Mutations in a minibinder designed against a Spirochaetota molybdopterin oxidoreductase

The starting design was a 66-residue minibinder with a helix and four strands. It lay against a molybdopterin oxidoreductase from Spirochaetota, whose sequence here may represent a single domain. All structures and binding effects described were predicted by computation, not measured in the laboratory.

Target sequence: MNGGRQSEGRELVCIACPVGCRLRVFQEQGEIRVQGNQCEKGDTYGREELLAPRRVVTATVRLAGSALRRLPVKTHRPLPREHITALLTEASRLEVQAPVARGQVLLGDFLGTGVDLVATRTVPAYDR

Starting design: SVEKILELLAELGIPPPIKLEEEYEYDGGVFYIFVRDKEESGDDKSYYIAAFYEDDKLQFLNIDVD

Modelled complex:
């Protein structure tokens, strides 16, 4: 993933359409350029990725004590892009015990950013 | 958009069977939660996919393996 960023900019997989194009997105003289897209959706997606220094992050975390085995979670506000990998890594190690309330904070003020990771739904405890 | 996510997952090496477990609104957008259960697929692990859409644009797609 991490590679040379010389004239290439960022490399990413487009998730705006079913093709999943490998894109190269870079900025030149204040203009955004996208290479590798096979449709207009890929071009738009690549431009938005480069211009959005903060992103809402979603994940699932391990959930114990319920019929549901993983809990969908989301940052309650956009997280700086440079912290996304760290957040997903932390989420992958998290185990939450049911019951869980919608909006419950699971990781607070992640890396001092003021961004919380919260549960996006309520999940009752299994048999409890 | 469900069909588009399923096509993307297949291209990423996560083919059917995949079940849409949940679809619900949250915080101004829509969550789609998919599961590829190892008991059904015969794989070594289950895949949990969370996709969040806002204004008909996919904002984030997360794939967790268990």
């Amino acid at each position: 993933m991490n590679g040379g960023r010389q004239s290439e900019g960022r490399e990413l997989v487009c998730i705006a359409c079913p093709v999943g194009c490998r894109l190269r997105v870079f900025q030149e003289q204040g203009e955004i350029r996208v290479q590798g897209n096979q449709c207009e959706k890929g071009d738009t997606y690549g431009r938005e990725e480069l211009l959005a220094p903060r992103r809402v992050v979603t994940a699932t975390v391990r959930l114990a004590g319920s019929a549901l085995r993983r809990l969908p979670v989301k940052t309650h506000r956009p997280l700086p892009r440079e912290h996304i990998t760290a957040l997903l890594t932390e989420a992958s190690r998290l185990e939450v015990q049911a019951p869980v309330a919608r909006g419950q904070v699971l990781l607070g003020d992640f890396l001092g950013t003021g961004v919380d990771l919260v549960a996006t739904r309520t999940v009752p405890a299994y048999d409890r | 958009s469900v069909e588009k996510i399923l096509e993307l997952l297949a291209e990423l090496g996560i083919p059917p069977p995949i079940k849409l477990e949940e679809e619900y609104e949250y915080d101004g957008g829509v969550f789609y939660i998919f599961v590829r259960d190892k008991e059904e697929s015969g794989d070594d692990k289950s895949y949990y996919i969370a996709a969040f859409y806002e204004d008909d644009k996919l904002q984030f797609l997360n794939i967790d393996v268990d």

The binder's first strand and the following loop met target K74, R102, T120 and R121. Its fourth strand ran along the target from R55 to T60, and its middle strands reached target T58, R70, P72 and K74.

The first candidate combined Y24Q and F31H. Binder Y24 had hydrogen-bonded to target T120 and rested against T120 and R121, while binder F31 had touched target T58, K74 and T120. Per the model, the pair probably impaired recognition of the target severely. No reliable pose emerged. Making two aromatic positions more polar may have weakened the packing around target T120, although the two effects could not be separated.

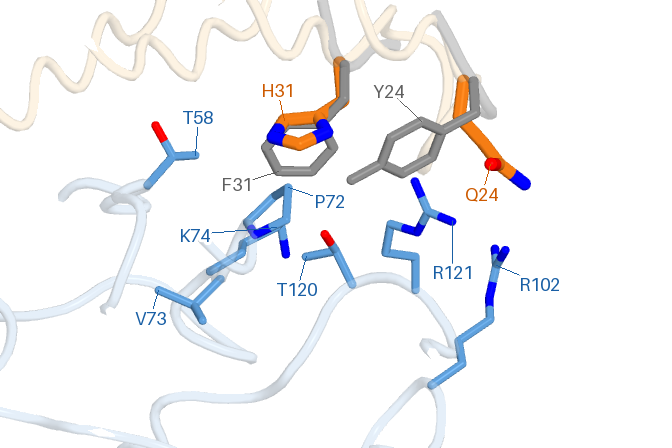
Y24Q and F31H near target T58, K74, T120 and R121, with old side chains gray, new ones orange and target residues blue. Here and below, any dashes link polar atoms that lie close in one sampled model; the text counts only contacts that most of the models share.

E11M changed a residue of the binder's helix that had no steady target contact. In this variant, predicted recognition was essentially intact, and the starting design was kept. The pose shifted, but methionine found no lasting partner either, which may explain its neutral effect.

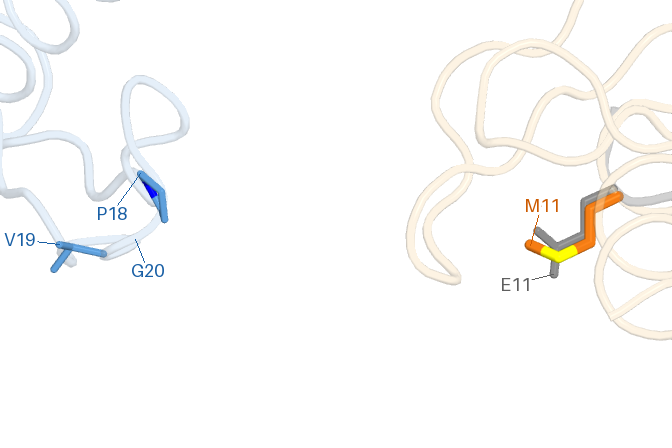
E11M with target P18, V19 and G20.

D64E lengthened an acidic residue on the binder's fourth strand that had hydrogen-bonded to target T60, including its backbone. After this mutation, the binder was expected to hold the target more loosely than the best design so far. It could not be placed with confidence. The extra methylene may have carried the carboxylate beyond its preferred position.

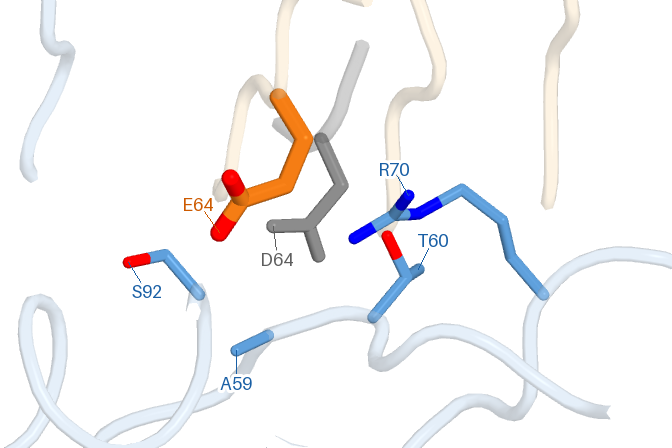
D64E with target A59, T60 and R70.

E11K reversed the charge at the helix position where the binder's glutamate had no steady partner. Compared with the best design so far, this candidate was predicted to bind better, and it was carried forward. Lysine made no lasting contact itself. In a shifted pose, however, binder K4 hydrogen-bonded to the backbone of target G30, binder Y48 touched target R69, and binder L58 formed a backbone hydrogen bond with target Q27. The benefit appeared indirect, and the contacts did not reveal how lysine produced it.

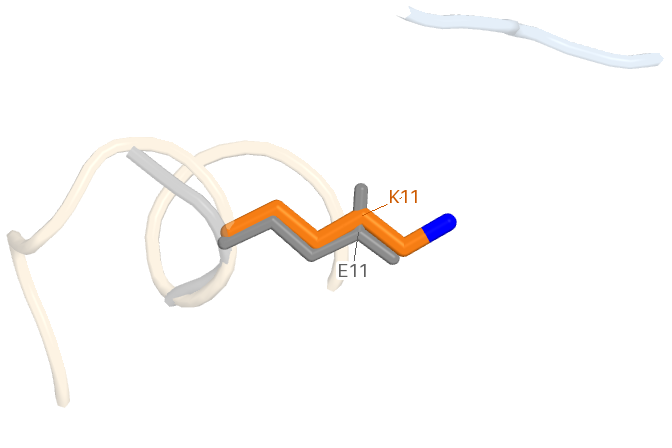
E11K, with no target residue close enough to be drawn.

E22D shortened a residue on the binder's first strand that had both leaned against target R121 and formed a salt bridge with it. Per the model, the mutation probably lowered affinity. Aspartate kept the salt bridge but lost the packing. The pose moved, separating binder K4, L8 and L58 from target G30, I32 and Q27, respectively. In this background, keeping the charge pair may have cost contacts elsewhere.

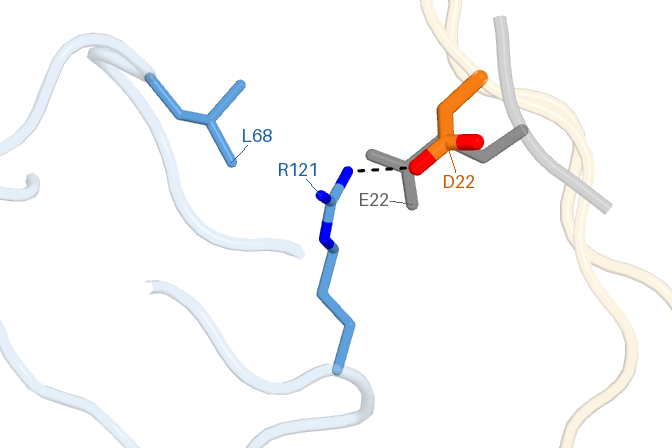
E22D with target L68 and R121.

G28D added a side chain at a binder loop position with no steady target contact. The model suggested that it greatly impaired recognition. Aspartate gained no partner, while binder D27 lost its packing against target K74 and binder Y48 left target R69. Glycine permits backbone angles that other residues resist, and the loop may have needed them to present D27.

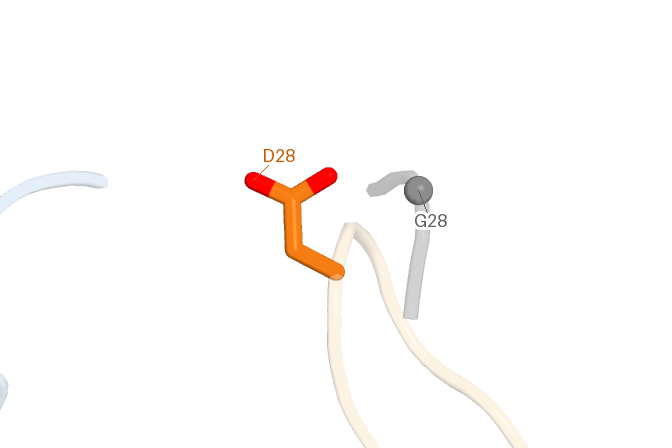
G28D, with no target residue close enough to be drawn.

E54K reversed a charge on the binder's third strand, again at a position without a steady partner. In this variant, computed recognition was poorer. Lysine also stayed clear of the target, but the pose changed. Binder F31 and A50 gained contacts with target P72 and A59, while binder K4, L8 and D27 lost contacts with target G30, I32 and K74. The contacts did not explain why this substitution moved the binder.

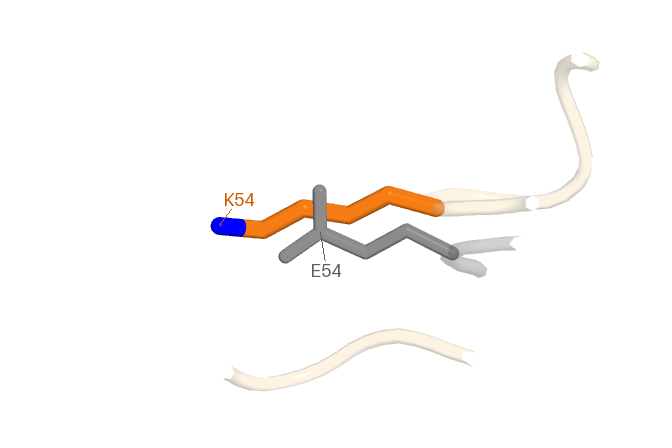
E54K, with no target residue close enough to be drawn.

D27Y replaced the binder loop residue that had lain against target K74 and formed a salt bridge with it. After the mutation, the modelled hold on the target was much looser than that of the best design so far. No dependable pose was found. Tyrosine could not supply the negative charge, and its bulk may also have suited the loop poorly.

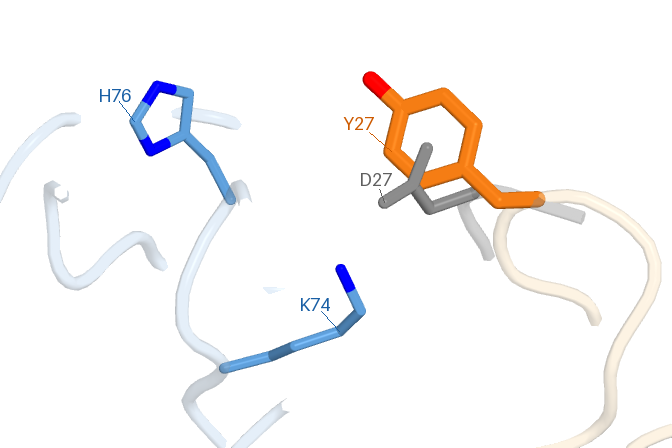
D27Y with target K74 and H76.

F60Y added a hydroxyl to a ring on the binder's fourth strand that had sat among target R55, V57, T58 and I84. Against the best design so far, the candidate was predicted to be far worse. Its placement was uncertain. The largely nonpolar site may have offered the hydroxyl neither room nor a hydrogen-bond partner.

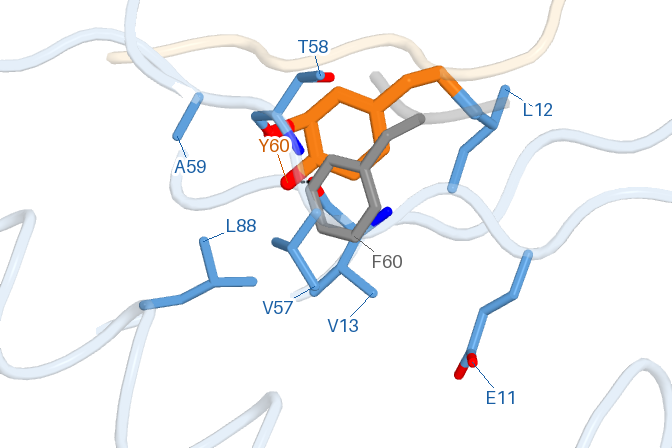
F60Y with target V13, V57, T58 and L88.

V65L enlarged a residue near the end of the same binder strand, where valine had touched target P18. Per the model, it probably reduced affinity. Leucine made no steady contact, and binder L58 lost its backbone hydrogen bond to target Q27. Valine's compact, β-branched shape favors strands and may have fitted this spot better.

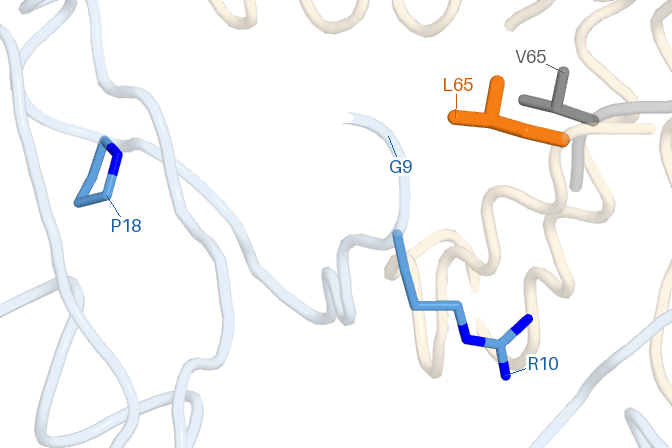
V65L with target G9, R10 and P18.

N62F put an aromatic ring on the fourth strand where the binder's asparagine had rested against target T58 and A59. According to the model, it probably damaged recognition badly. The complex had no trustworthy arrangement. A ring was plausibly too large for a position so close to the target's strand.

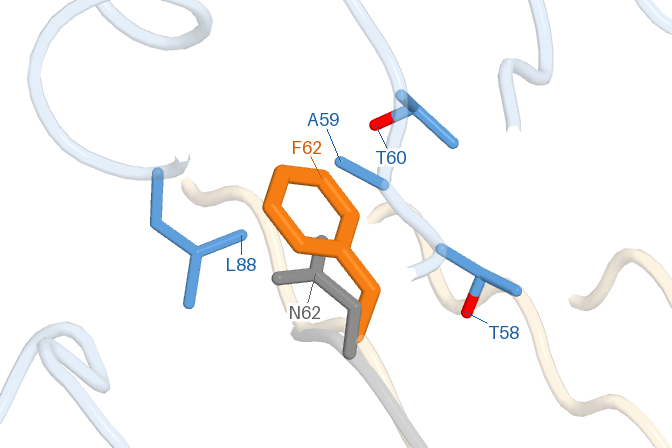
N62F with target T58, A59, T60 and L88.

Y26L removed a ring from the binder's first strand that had spanned target K74, R102, V118 and T120. In this variant, recognition was predicted to be poorer. Leucine reached only K74 and T120. As the pose shifted, binder A50 met target T58 and A59, but binder K4, L8 and E22 lost contacts with target G30, I32 and R121. The broad ring probably covered this patch more fully than leucine could.

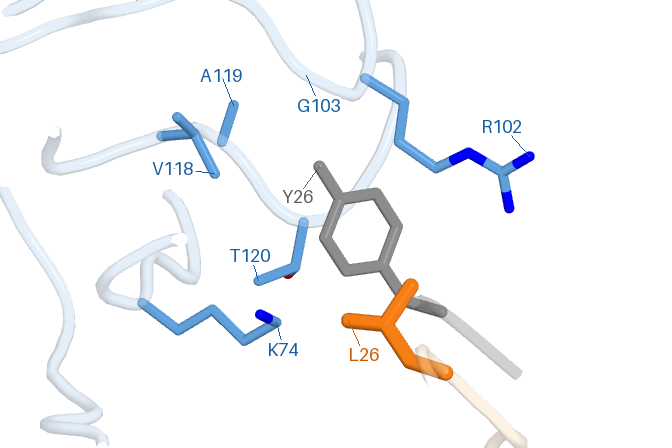
Y26L with target K74, R102, V118 and T120.

The next candidate combined L20F and Y26D on the binder's first strand. L20 had no steady target contact, whereas Y26 had covered the patch just described. After these mutations, the binder was expected to hold on far more loosely than the best design so far. Binder F20 found no partner, and D26 formed salt bridges with target K74 and R102. The pose moved, and binder K4, F52 and L58 lost contacts with target G30, K74 and Q27. Charge pairing may have been a poor substitute for aromatic packing, although L20F could also have contributed.

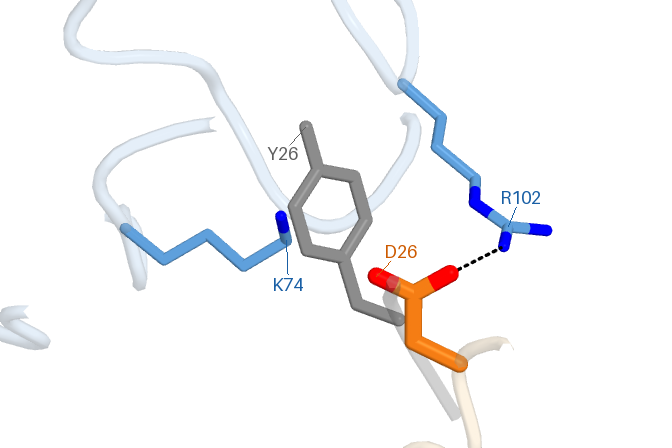
Y26D with target K74 and R102.

I33L and A50L were introduced together on the binder's middle strands. I33 had touched target P72, and A50 had made a backbone hydrogen bond with target T58. Compared with the best design so far, the pair was predicted to bind better, and both were carried forward alongside E11K. Binder L33 reached target L68 as well as P72, and binder L50 settled against target T60 and P72. In the shifted pose, binder N62 gained hydrogen bonds to target T58, while binder K4, Y48 and F52 lost contacts with target G30, R69 and K74. Fuller nonpolar packing around P72 was a likely reason, but neither mutation could be credited alone.

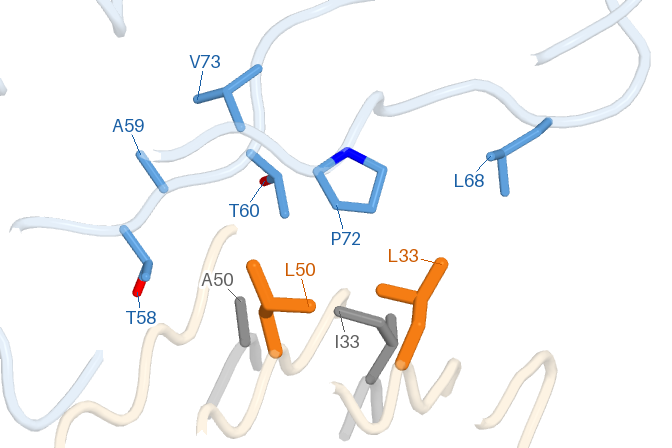
I33L and A50L with target T58, T60, L68 and P72.

E22D was then tried in this new background, where binder E22 still had both packing and a salt bridge with target R121. Per the model, it probably boosted affinity, and it was carried forward. This time aspartate preserved both interactions. Binder K4 regained its hydrogen bond to target G30, binder L12 met target L23, and binder F52 met target V56. The two leucines may have repositioned the binder so that the shorter acid fitted, which would account for the opposite result earlier.

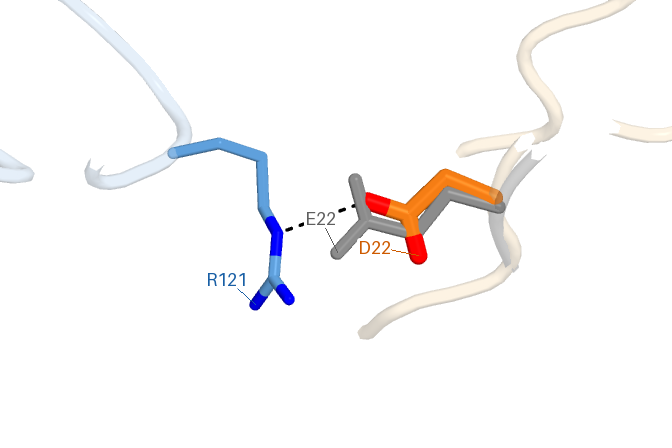
E22D with target R121.

D64E was also revisited, with binder D64 now touching target P18 and R70 as well as hydrogen-bonding to T60. The model indicated that it probably impaired recognition severely. Glutamate kept the hydrogen bonds and added a salt bridge with target R70, but left P18. The pose shifted, and despite some new contacts elsewhere, helix residues K4, L8 and L12 of the binder lost target G30, I32 and L23. Accommodating the longer side chain seemed to displace the helix.

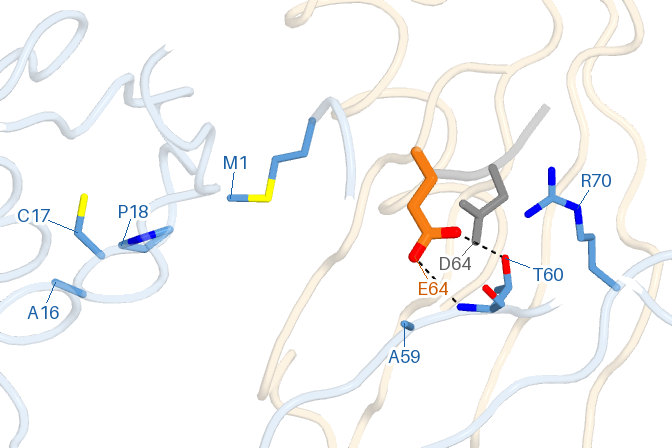
D64E with target P18, A59, T60 and R70.

D64Q replaced the same binder aspartate, the partner of target P18, T60 and R70, with a longer, neutral amide. In this variant, predicted recognition was much poorer. Glutamine only grazed target R10, A59, T60 and R70. Binder Y24 met target P72 in an altered pose, but the same helix contacts disappeared. Since glutamate had also fared poorly, length probably mattered here, and charge alone was not enough.

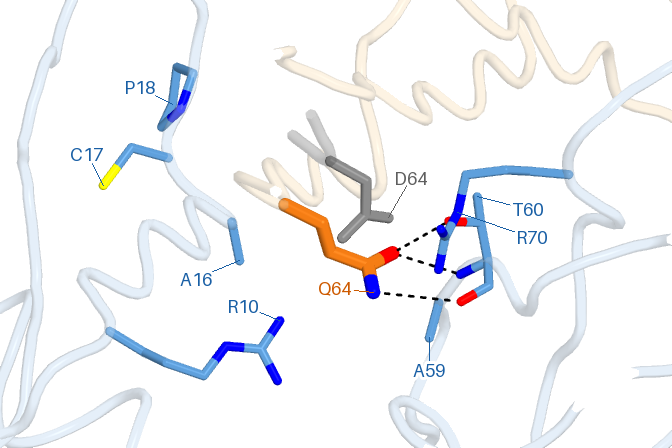
D64Q with target R10, A59, T60 and R70.

L50Q placed a polar side chain where the binder's leucine had lain against target T60 and P72. After this mutation, the computed hold was far looser than that of the best design so far. Glutamine touched target T58 instead. Binder F60 exchanged target C14 for I84, and binder K4 and L33 lost target G30 and L68. The result suggested that the surface by P72 was better served by a hydrocarbon side chain.

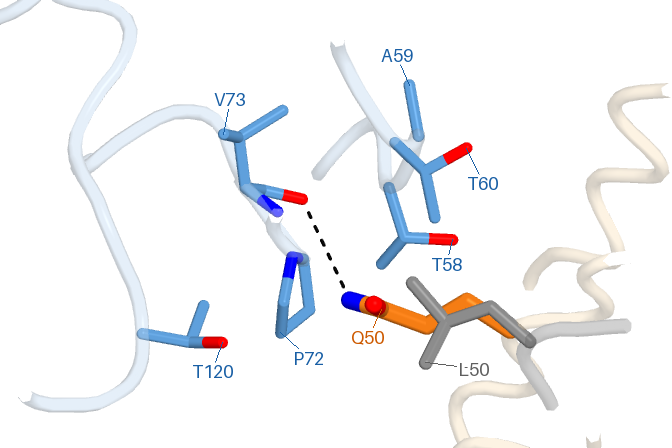
L50Q with target T58, T60 and P72.

The best design overall carried E11K, E22D, I33L and A50L. It was predicted to bind far better than the starting design, and its interface was modelled with confidence.

Final design: SVEKILELLAKLGIPPPIKLEDEYEYDGGVFYLFVRDKEESGDDKSYYILAFYEDDKLQFLNIDVD

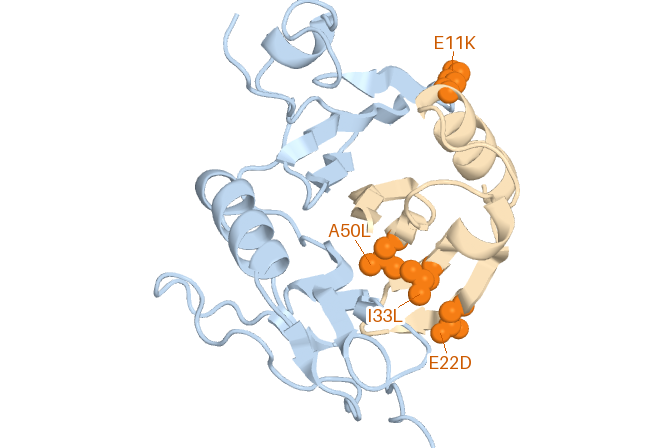
The final complex, with the target pale blue, the binder pale orange and the side chains that differ from the start shown as orange spheres.

For this target, the predictions favored a binder whose fourth strand fitted closely along target R55 to T60. That strand preferred phenylalanine at 60, a small polar residue at 62, the short aspartate at 64 for target T60, and valine at 65. Around target K74, R102, T120 and R121, they favored aromatic binder residues at 24, 26 and 31, with 24 and 31 tested only together. These were flanked by acids at 27 and 22, the latter best as aspartate only once the two leucines were present. Those leucines, at binder positions 33 and 50, covered target L68, T60 and P72. The binder's helix added contacts from K4, L8 and L12 to target G30, I32 and L23, with lysine favored at 11 for unclear reasons.

The predictions disfavored larger side chains at binder positions 60, 62, 64 and 65, a polar residue at 50, and loss of the ring at 26 or the acid at 27. They also argued against aspartate at 28 and lysine at 54, although neither position touched the target steadily. A new salt bridge was no assurance of better predicted binding when contacts were lost elsewhere.